The target is pEK499-p136, a bacterial protein containing a HEPN domain. Its binding site is a mostly helical surface where hydrophobic side chains lie among polar and charged ones.

Target sequence: MMYEDVIRDFAIRTKRNLAIIEQLHKNGMEAYETTQLVNSCLGLLVFPQQRFIKRIPETPIEQLIQEGWPVPQVTGQFPQVANLNELIRYLRNAIAHFNIQFIGDSENQIRLLRVWNTRGGTKTWEAELSVADLKKISERFS

The starting design, an 86-residue minibinder that docks through helices 1 and 3: NEEVRELRREAVDLVERAARFYARVFRRFKDRDLARQLKRRARRAKREIRRARTVDEVLRALFKFADEAMNLLEELLRHVEARKAQ

The predicted pose of the binder on its target:
């Protein structure tokens, strides 16, 4: 299997993997186990794309919004990312360090991911995005 | 070289961490055979990564493990659903 083919399939693999995890959750997997599996799944899929992140342009966030990119909802008192390179870098750092929390609704559906970065044990950035938004971001890098 | 050496180390660490979380789920559902299969796949993946000489070889071994782990989780789901149908 060629490396580039797996990278291009990231969106499909993410959708499949999250669907399996969601069904296991409905069948009795605990919420913290669901979160840890999502972290593991995304970590294994995101790590191989590391080679391409260095080439991501610094398109300003305002232009990304105009172009229809999903932009994570920053929570708390943290600043929004300034450009595409920061957006991808912050998301990747959170995923690579397993700083992801699944936010389920009252029906235990996987809907939102909370992601964060830390420095010295203190959060430096925190945001929420939907699973659909994560898939859209990954598809645009395919 | 140094890029590949660093990548090997990080990939092995990722496999170890991911395998721990997957194995916890198999134990949660009391599927000892799938848990054992996962541990074997993780050990194999780490050996392949440690022997890799190129970035592509490291990443290929990692993708193979990712696929195998998810196939085992999908098999777990089928086992769980089969028990509920009884």
């Amino acid at each position: 299997m060629m490396y580039e083919d797996v990278i291009r399939d990231f969106a499909i693999r993410t959708k499949r993997n999250l669907a399996i995890i969601e069904q296991l959750h409905k069948n009795g997997m605990e919420a913290y186990e669901t979160t840890q599996l999502v972290n593991s799944c995304l970590g294994l899929l995101v790590f191989p794309q590391q080679r391409f992140i260095k080439r991501i342009p610094e398109t300003p966030i305002e232009q990304l919004i105009q172009e229809g990119w999903p932009v994570p909802q920053v929570t708390g008192q943290f600043p929004q990312v300034a450009n595409l390179n920061e957006l991808i870098r912050y998301l990747r750092n959170a995923i690579a360090h397993f700083n992801i929390q699944f936010i389920g609704d009252s029906e235990n559906q996987i809907r939102l991911l909370r992601v964060w970065n830390t420095r010295g044990g203190t959060k430096t950035w925190e945001a929420e995005l939907s699973v659909a938004d994560l898939k859209k971001i990954s598809e645009r890098f395919s | 070289n140094e890029e590949v050496r660093e990548l090997r180390r990080e990939a092995v660490d990722l496999v170890e961490r991911a395998a721990r979380f997957y194995a916890r789920v198999f134990r949660r559902f009391k599927d000892r055979d799938l848990a054992r299969q996962l541990k074997r796949r993780a050990r194999r993946a780490k050996r392949e990564i440690r022997r890799a000489r190129t970035v592509d070889e490291v990443l290929r071994a990692l993708f193979k493990f990712a696929d195998e782990a998810m196939n085992l989780l999908e098999e777990l789901l089928r086992h769980v659903e089969a028990r509920k149908a009884q």

Every structure and outcome here reflects a computer model's view of the interface, not a laboratory measurement. Each mutant edits the template, the best binder so far, which changes only when surpassed.

True or false: Leu62Ile, Asp67Asn and Leu76Tyr strengthen predicted binding. In helix 3, Leu62 rests on target Leu44 and Phe47, Asp67 forms a salt bridge with target Arg13, and Leu76 meets target Leu24.

False; predicted binding gets much weaker. Ile62 shifts to target Phe47 and Pro48, while Tyr76 keeps its partner. Asn67 only hydrogen-bonds to target Arg13, so lost charge pairing may contribute.

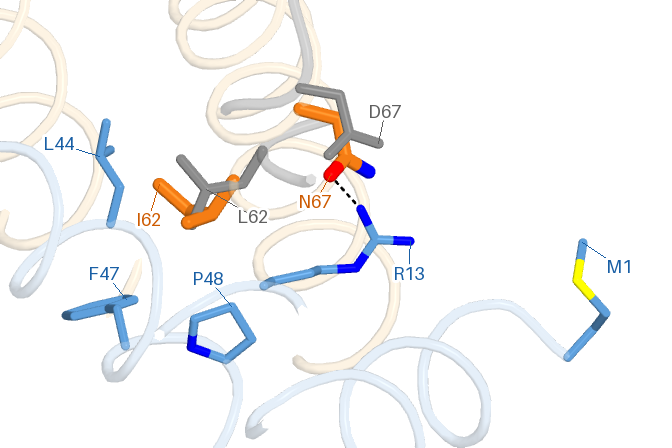
Leu62Ile and Asp67Asn near target Arg13, Leu44 and Phe47, with old side chains gray, new ones orange and target residues blue. Each close-up shows one of several predicted models, with close polar atoms joined by dashes; the discussion ignores those that don't recur across predictions.

Do Tyr22Arg, Arg28Glu and Asp67Glu strengthen modelled binding? In helix 1, Tyr22 covers target Leu37, Ser40 and Leu44, and Arg28 pairs with target Glu30 and Glu33. Asp67 pairs with target Arg13.

No, modelled binding gets far weaker, with no reliable docking. Glu28 plausibly repels the target's glutamates, and Arg22 may bring charge into a greasy patch.

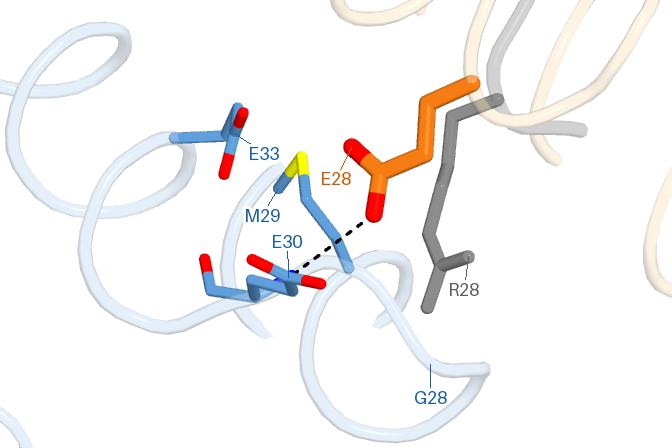
Arg28Glu near target Glu30 and Glu33.

Does a mutant with Leu14Gln, Ala66Tyr and Met70Gln at least match the template? Leu14, in helix 1, touches target Gly43, Leu44, Phe47 and Phe98. In helix 3, Ala66 meets target Leu44, and Met70 target Asn17 and Ile20.

No, it is predicted to fall far short, and its placement is uncertain. A bulky tyrosine may not fit where alanine sits.

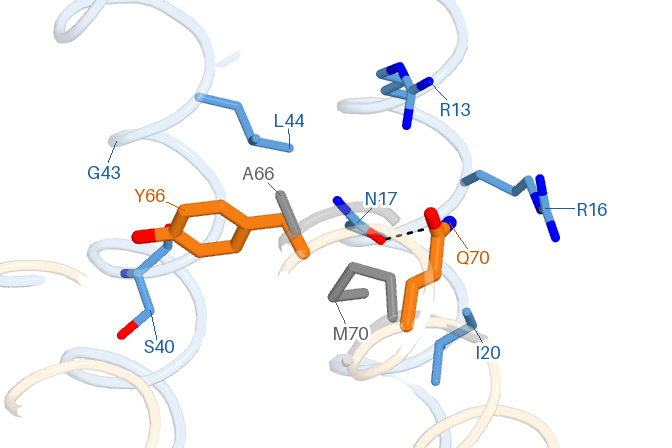
Met70Gln and Ala66Tyr near target Asn17, Ile20 and Leu44.

Do Asp67Leu, Asn71Gln and Glu81Leu leave predicted affinity intact? Along helix 3, Asp67 pairs with target Arg13, Asn71 hydrogen-bonds to target Arg16, and Glu81 grazes target Gln23 and Asn27.

No, predicted affinity drops sharply, and no dependable complex emerges. One likely cost is that leucine cannot form a salt bridge.

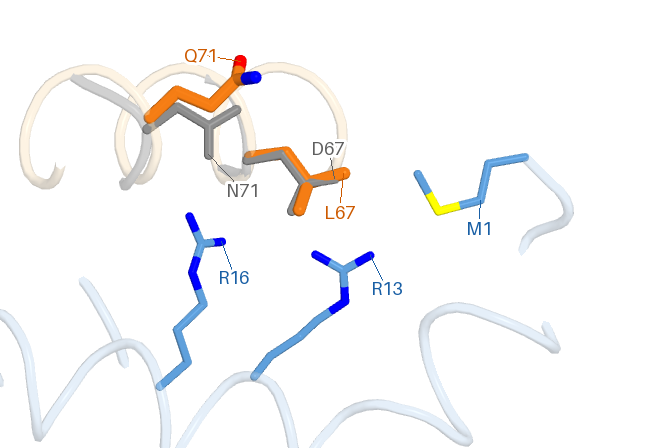
Asp67Leu and Asn71Gln, overlaid on the earlier pose, near target Arg13 and Arg16.

True or false: Arg60Phe, Asp67Lys and Glu74Asp strengthen computed binding. In helix 3, Arg60 hydrogen-bonds to the backbone of target Met1, while Asp67 and Glu74 pair with target Arg13 and Arg16, respectively.

False; computed binding gets much weaker, leaving the contacts unresolved. Lysine probably repels target Arg13, and the shorter aspartate may struggle to reach target Arg16.

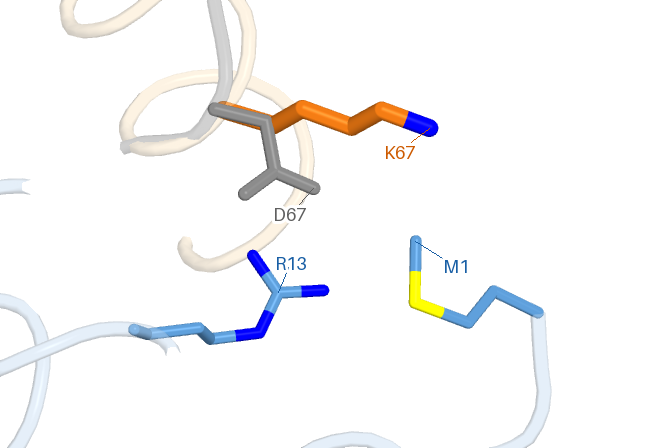
Asp67Lys, overlaid on the earlier pose, near target Met1 and Arg13.

Do Ala18Val, Arg28Glu and Leu73Phe strengthen predicted binding? Ala18, in helix 1, sits against target Leu44, Arg28 pairs with target Glu30 and Glu33, and Leu73, in helix 3, touches target Leu37.

No, predicted binding gets far weaker, without a trustworthy pose. Charge reversal is again a suspect, though the two enlarged side chains could also crowd the interface.

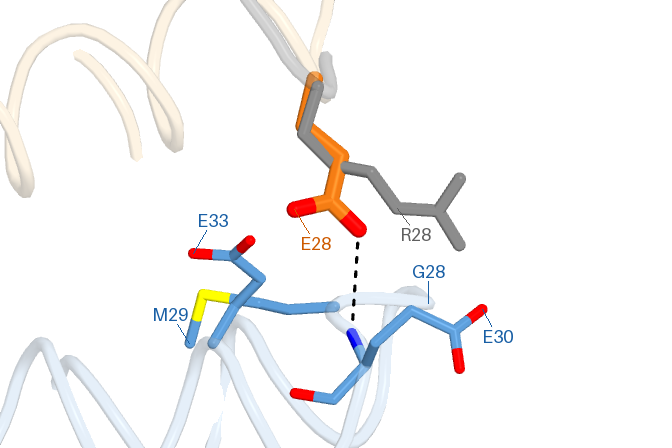
Arg28Glu beside target Gly28, Met29, Glu30 and Glu33.

Is a mutant with Phe21Lys, Phe29Gln and Asp67Leu at least as good as the template? In helix 1, Phe21 contacts target Gln36 and Phe98, and Phe29 target Leu24, Asn27 and Met29. Asp67 pairs with target Arg13.

No, it falls far short in the prediction and cannot be placed reliably. Losing both the salt bridge and Phe29's hydrophobic cover may explain this.

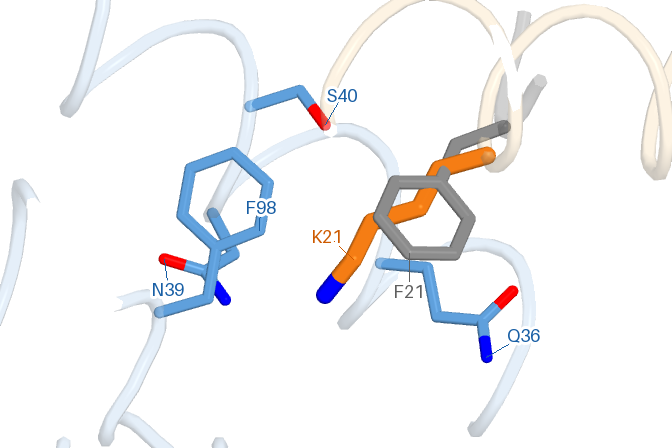
Phe21Lys near target Gln36 and Phe98.

Do Leu14Ile, Phe21Leu and Glu74Asp leave modelled affinity intact? Leu14 and Phe21 both touch target Phe98, among other partners, while Glu74 pairs with target Arg16 and leans on target Ile20.

No, modelled affinity drops steeply, and the docking is doubtful. All three edits preserve chemical class, suggesting that shape or reach matters, perhaps at binder position 74.

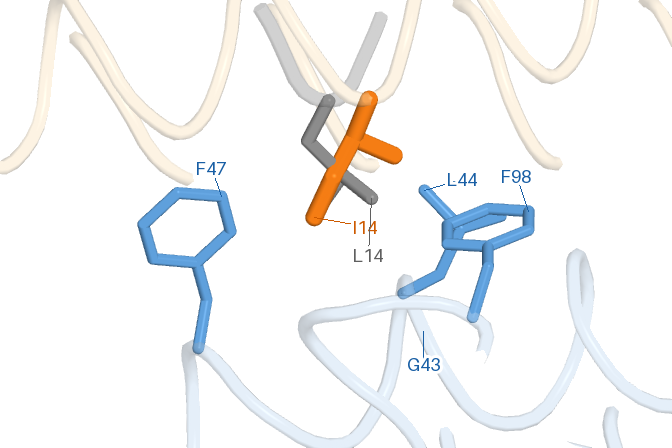
Leu14Ile near target Leu44, Phe47 and Phe98.

True or false: Leu7Met, Leu73Ala and Leu77Met strengthen predicted binding. Leu7, in helix 1, meets target Phe47. In helix 3, Leu73 meets target Leu37, and Leu77 target Ile20, Gln23 and Leu24.

False; predicted binding gets weaker. The methionines retain their partners, except target Ile20, which Ala73 merely brushes. Shrinking Leu73 may loosen the packing here.

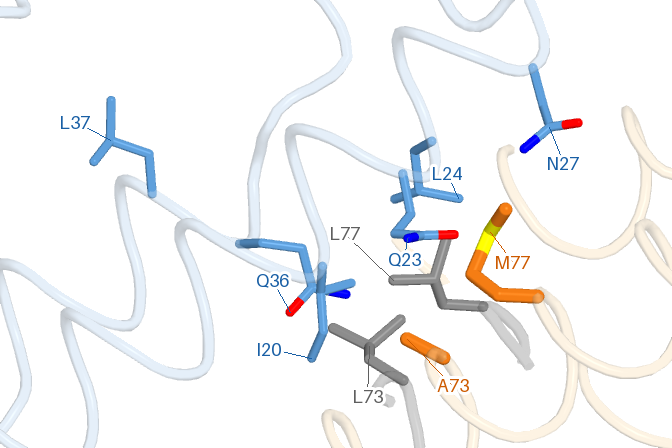
Leu77Met and Leu73Ala near target Ile20, Leu24 and Leu37.

Do Arg24Leu, Leu73Ile and Val80Thr strengthen computed binding? Arg24, in helix 1, skims target Tyr32 and Glu33. Leu73 touches target Leu37, and Val80, late in helix 3, target Asn27.

No, computed binding gets weaker. All three keep their partners, and Thr80 adds a hydrogen bond to target Asn27. Contacts shift elsewhere but offer no clear explanation.

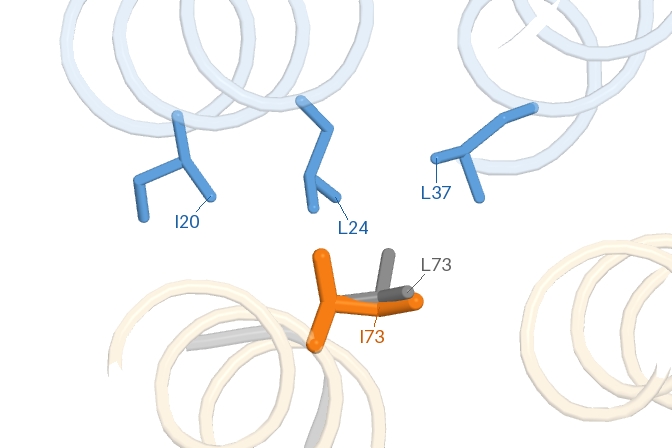
Leu73Ile near target Ile20, Leu24 and Leu37.

With the template as the bar, does a mutant with Leu14Val, Phe21His and Arg24Lys reach it? Leu14 spans target Gly43, Leu44, Phe47 and Phe98, Phe21 meets target Gln36 and Phe98, and Arg24 hardly engages.

Yes, it is predicted to roughly match the template, which stays. Val14 loses target Phe98, His21 hydrogen-bonds to target Ser40 and the Gln36 backbone, and Lys24 remains peripheral. New polar bonds may offset reduced packing.

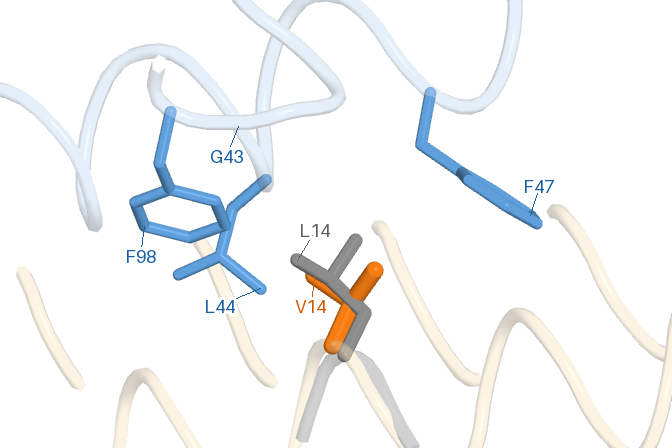
Leu14Val near target Gly43, Leu44, Phe47 and Phe98.

Do Leu7Ala, Arg17Ile and Leu59Ile leave predicted affinity unchanged? Leu7 touches target Phe47. Arg17, in helix 1, meets target Phe98 and hydrogen-bonds to the target's Ala96 backbone. Leu59, in helix 3, contacts target Tyr3, Phe47 and Pro48.

No, predicted affinity actually increases, and this mutant becomes the template. Ala7 nearly releases target Phe47, Ile17 keeps target Phe98, and Ile59 holds target Phe47 and Pro48. Binder Val58 now reaches Phe47 too, so helix 3 may seat better, though no edit can be credited alone.

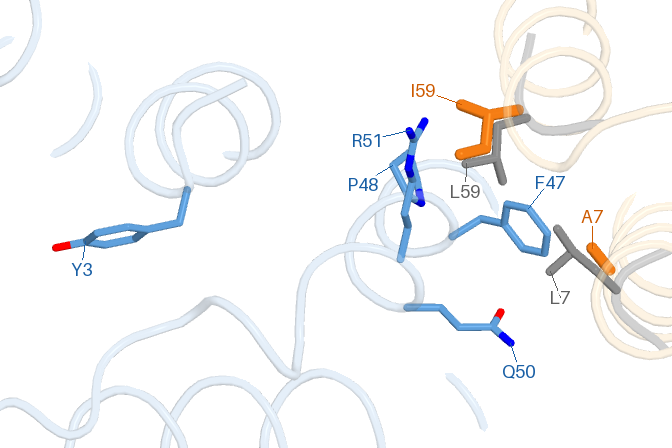
Leu59Ile and Leu7Ala near target Phe47 and Pro48.

True or false: Arg28Leu, Ala66Ser and Leu77Ile strengthen modelled binding. Arg28 pairs with target Glu30 and Glu33, Ala66 meets target Leu44, and Leu77 target Gln23 and Leu24.

False; modelled binding gets weaker. Leu28 settles on target Met29, Ser66 makes only glancing contact, and Ile77 adds target Ile20. Losing Arg28's salt bridges probably hurts, even though binder Arg24 picks up target Glu33.

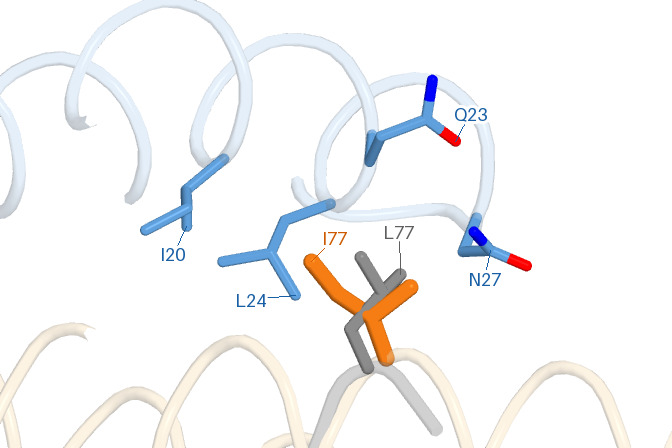
Leu77Ile near target Ile20, Gln23 and Leu24.

Do Ala18Gln, Phe63Ile and Leu76Ile strengthen predicted binding? Ala18 faces target Leu44, Phe63 in helix 3 lies against target Arg13, Leu45 and Pro48, and Leu76 meets target Leu24.

No, predicted binding gets much weaker, with no convincing arrangement. Glutamine, like valine earlier, may be too large for binder position 18.

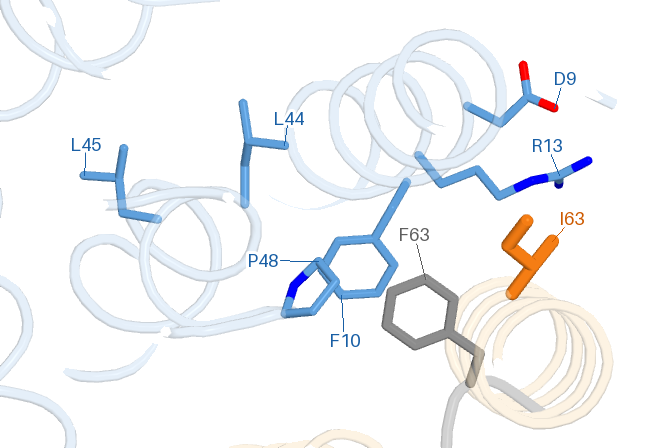
Phe63Ile near target Arg13, Leu45 and Pro48.

Does a mutant with Phe21Gln, Asn71Asp and Leu77Met at least equal the template? Phe21 touches target Gln36, Asn71 hydrogen-bonds to target Arg16, and Leu77 meets target Gln23 and Leu24.

Yes, its predicted binding is about equal, so the template stays. Gln21 moves to target Ser40, Asp71 forms a salt bridge with target Arg16, and Met77 keeps its partners. Added charge pairing may balance packing lost by binder Tyr22 and Leu73.

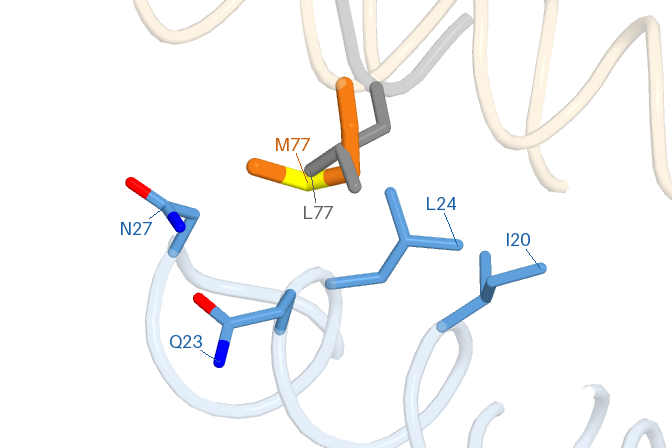
Leu77Met near target Gln23 and Leu24.

Do Leu14Glu, Phe63Ser and Met70Gln leave computed affinity unchanged? Leu14 touches target Phe47, Phe63 target Arg13, Leu45 and Pro48, and Met70 target Asn17 and Ile20.

No, computed affinity increases, making this mutant the template. Glu14 meets target Gly43, Ser63 scarcely engages, and Gln70 lies along target Arg16 and hydrogen-bonds to target Asn17. Glutamine plausibly suits that polar patch, which would put its earlier poor showing down to the accompanying edits.

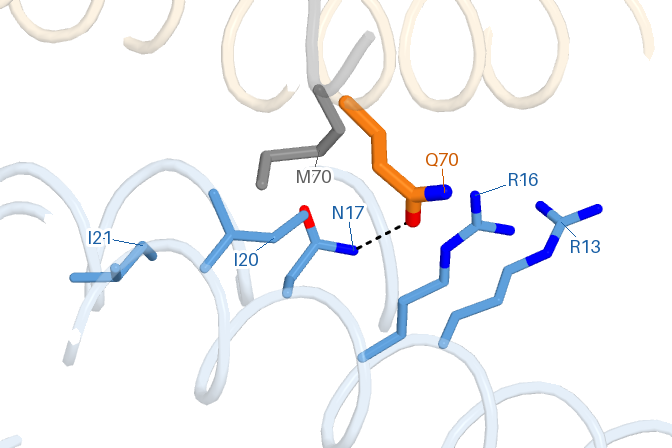
Met70Gln near target Arg16, Asn17 and Ile20.

True or false: Glu10Gln, Ala11Met and Arg24Tyr strengthen predicted binding. In helix 1, Glu10 hydrogen-bonds to target Gln50, Ala11 abuts target Phe47, and Arg24 grazes target Tyr32.

False; predicted binding gets weaker. The binder docks differently, with Gln10 hydrogen-bonding to target Tyr3 and Gln49, Met11 on target Val6 and Tyr24 on target Thr34. Methionine's bulk may disfavor the earlier fit.

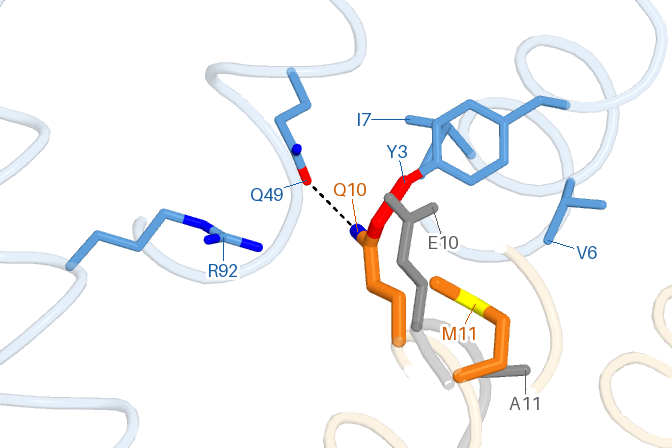
Glu10Gln and Ala11Met near target Tyr3, Val6 and Gln49, with the old binder overlaid on the new pose.

The best design combines Leu7Ala, Arg17Ile and Leu59Ile with Leu14Glu, Phe63Ser and Met70Gln. It is predicted to bind far better than the start, with a confidently modelled interface.

Final sequence: NEEVREARREAVDEVEIAARFYARVFRRFKDRDLARQLKRRARRAKREIRRARTVDEVIRALSKFADEAQNLLEELLRHVEARKAQ

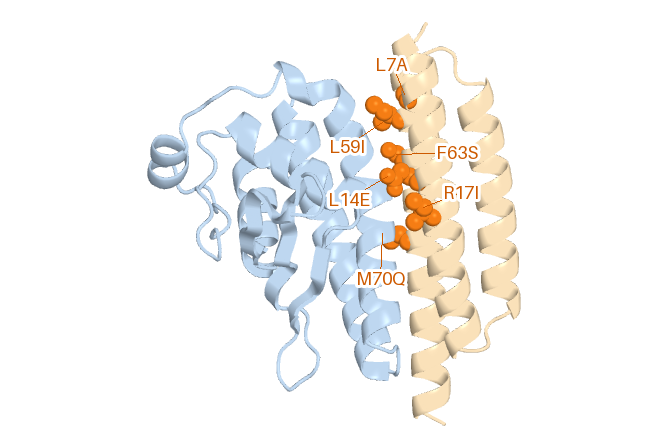
The final complex, with the target pale blue, the binder pale orange and side chains that differ from the start as orange spheres.

The predictions favor a hydrophobic center bordered by matched charges, although grouped edits make each position's preference an inference. Binder Val58, Ile59, Leu62 and Phe65 cover the patch around target Leu44 and Phe47, where small alanines seem to suit binder positions 11, 18 and 66. Binder Tyr22, Val25, Phe29, Leu76 and Leu77 supply greasy surfaces around target Leu24 and Leu37.

At the borders, the predictions favor Arg28 for target Glu30 and Glu33, Asp67 for target Arg13, Glu74 for target Arg16 and a hydrogen-bonding Gln70 for target Asn17. Binder positions 14, 21 and 63 can accept some polar side chains. The changes to avoid appear to be reversing or removing those charges, altering the length of those acids, enlarging the close-packed alanines, and replacing binder Leu73 or Leu76.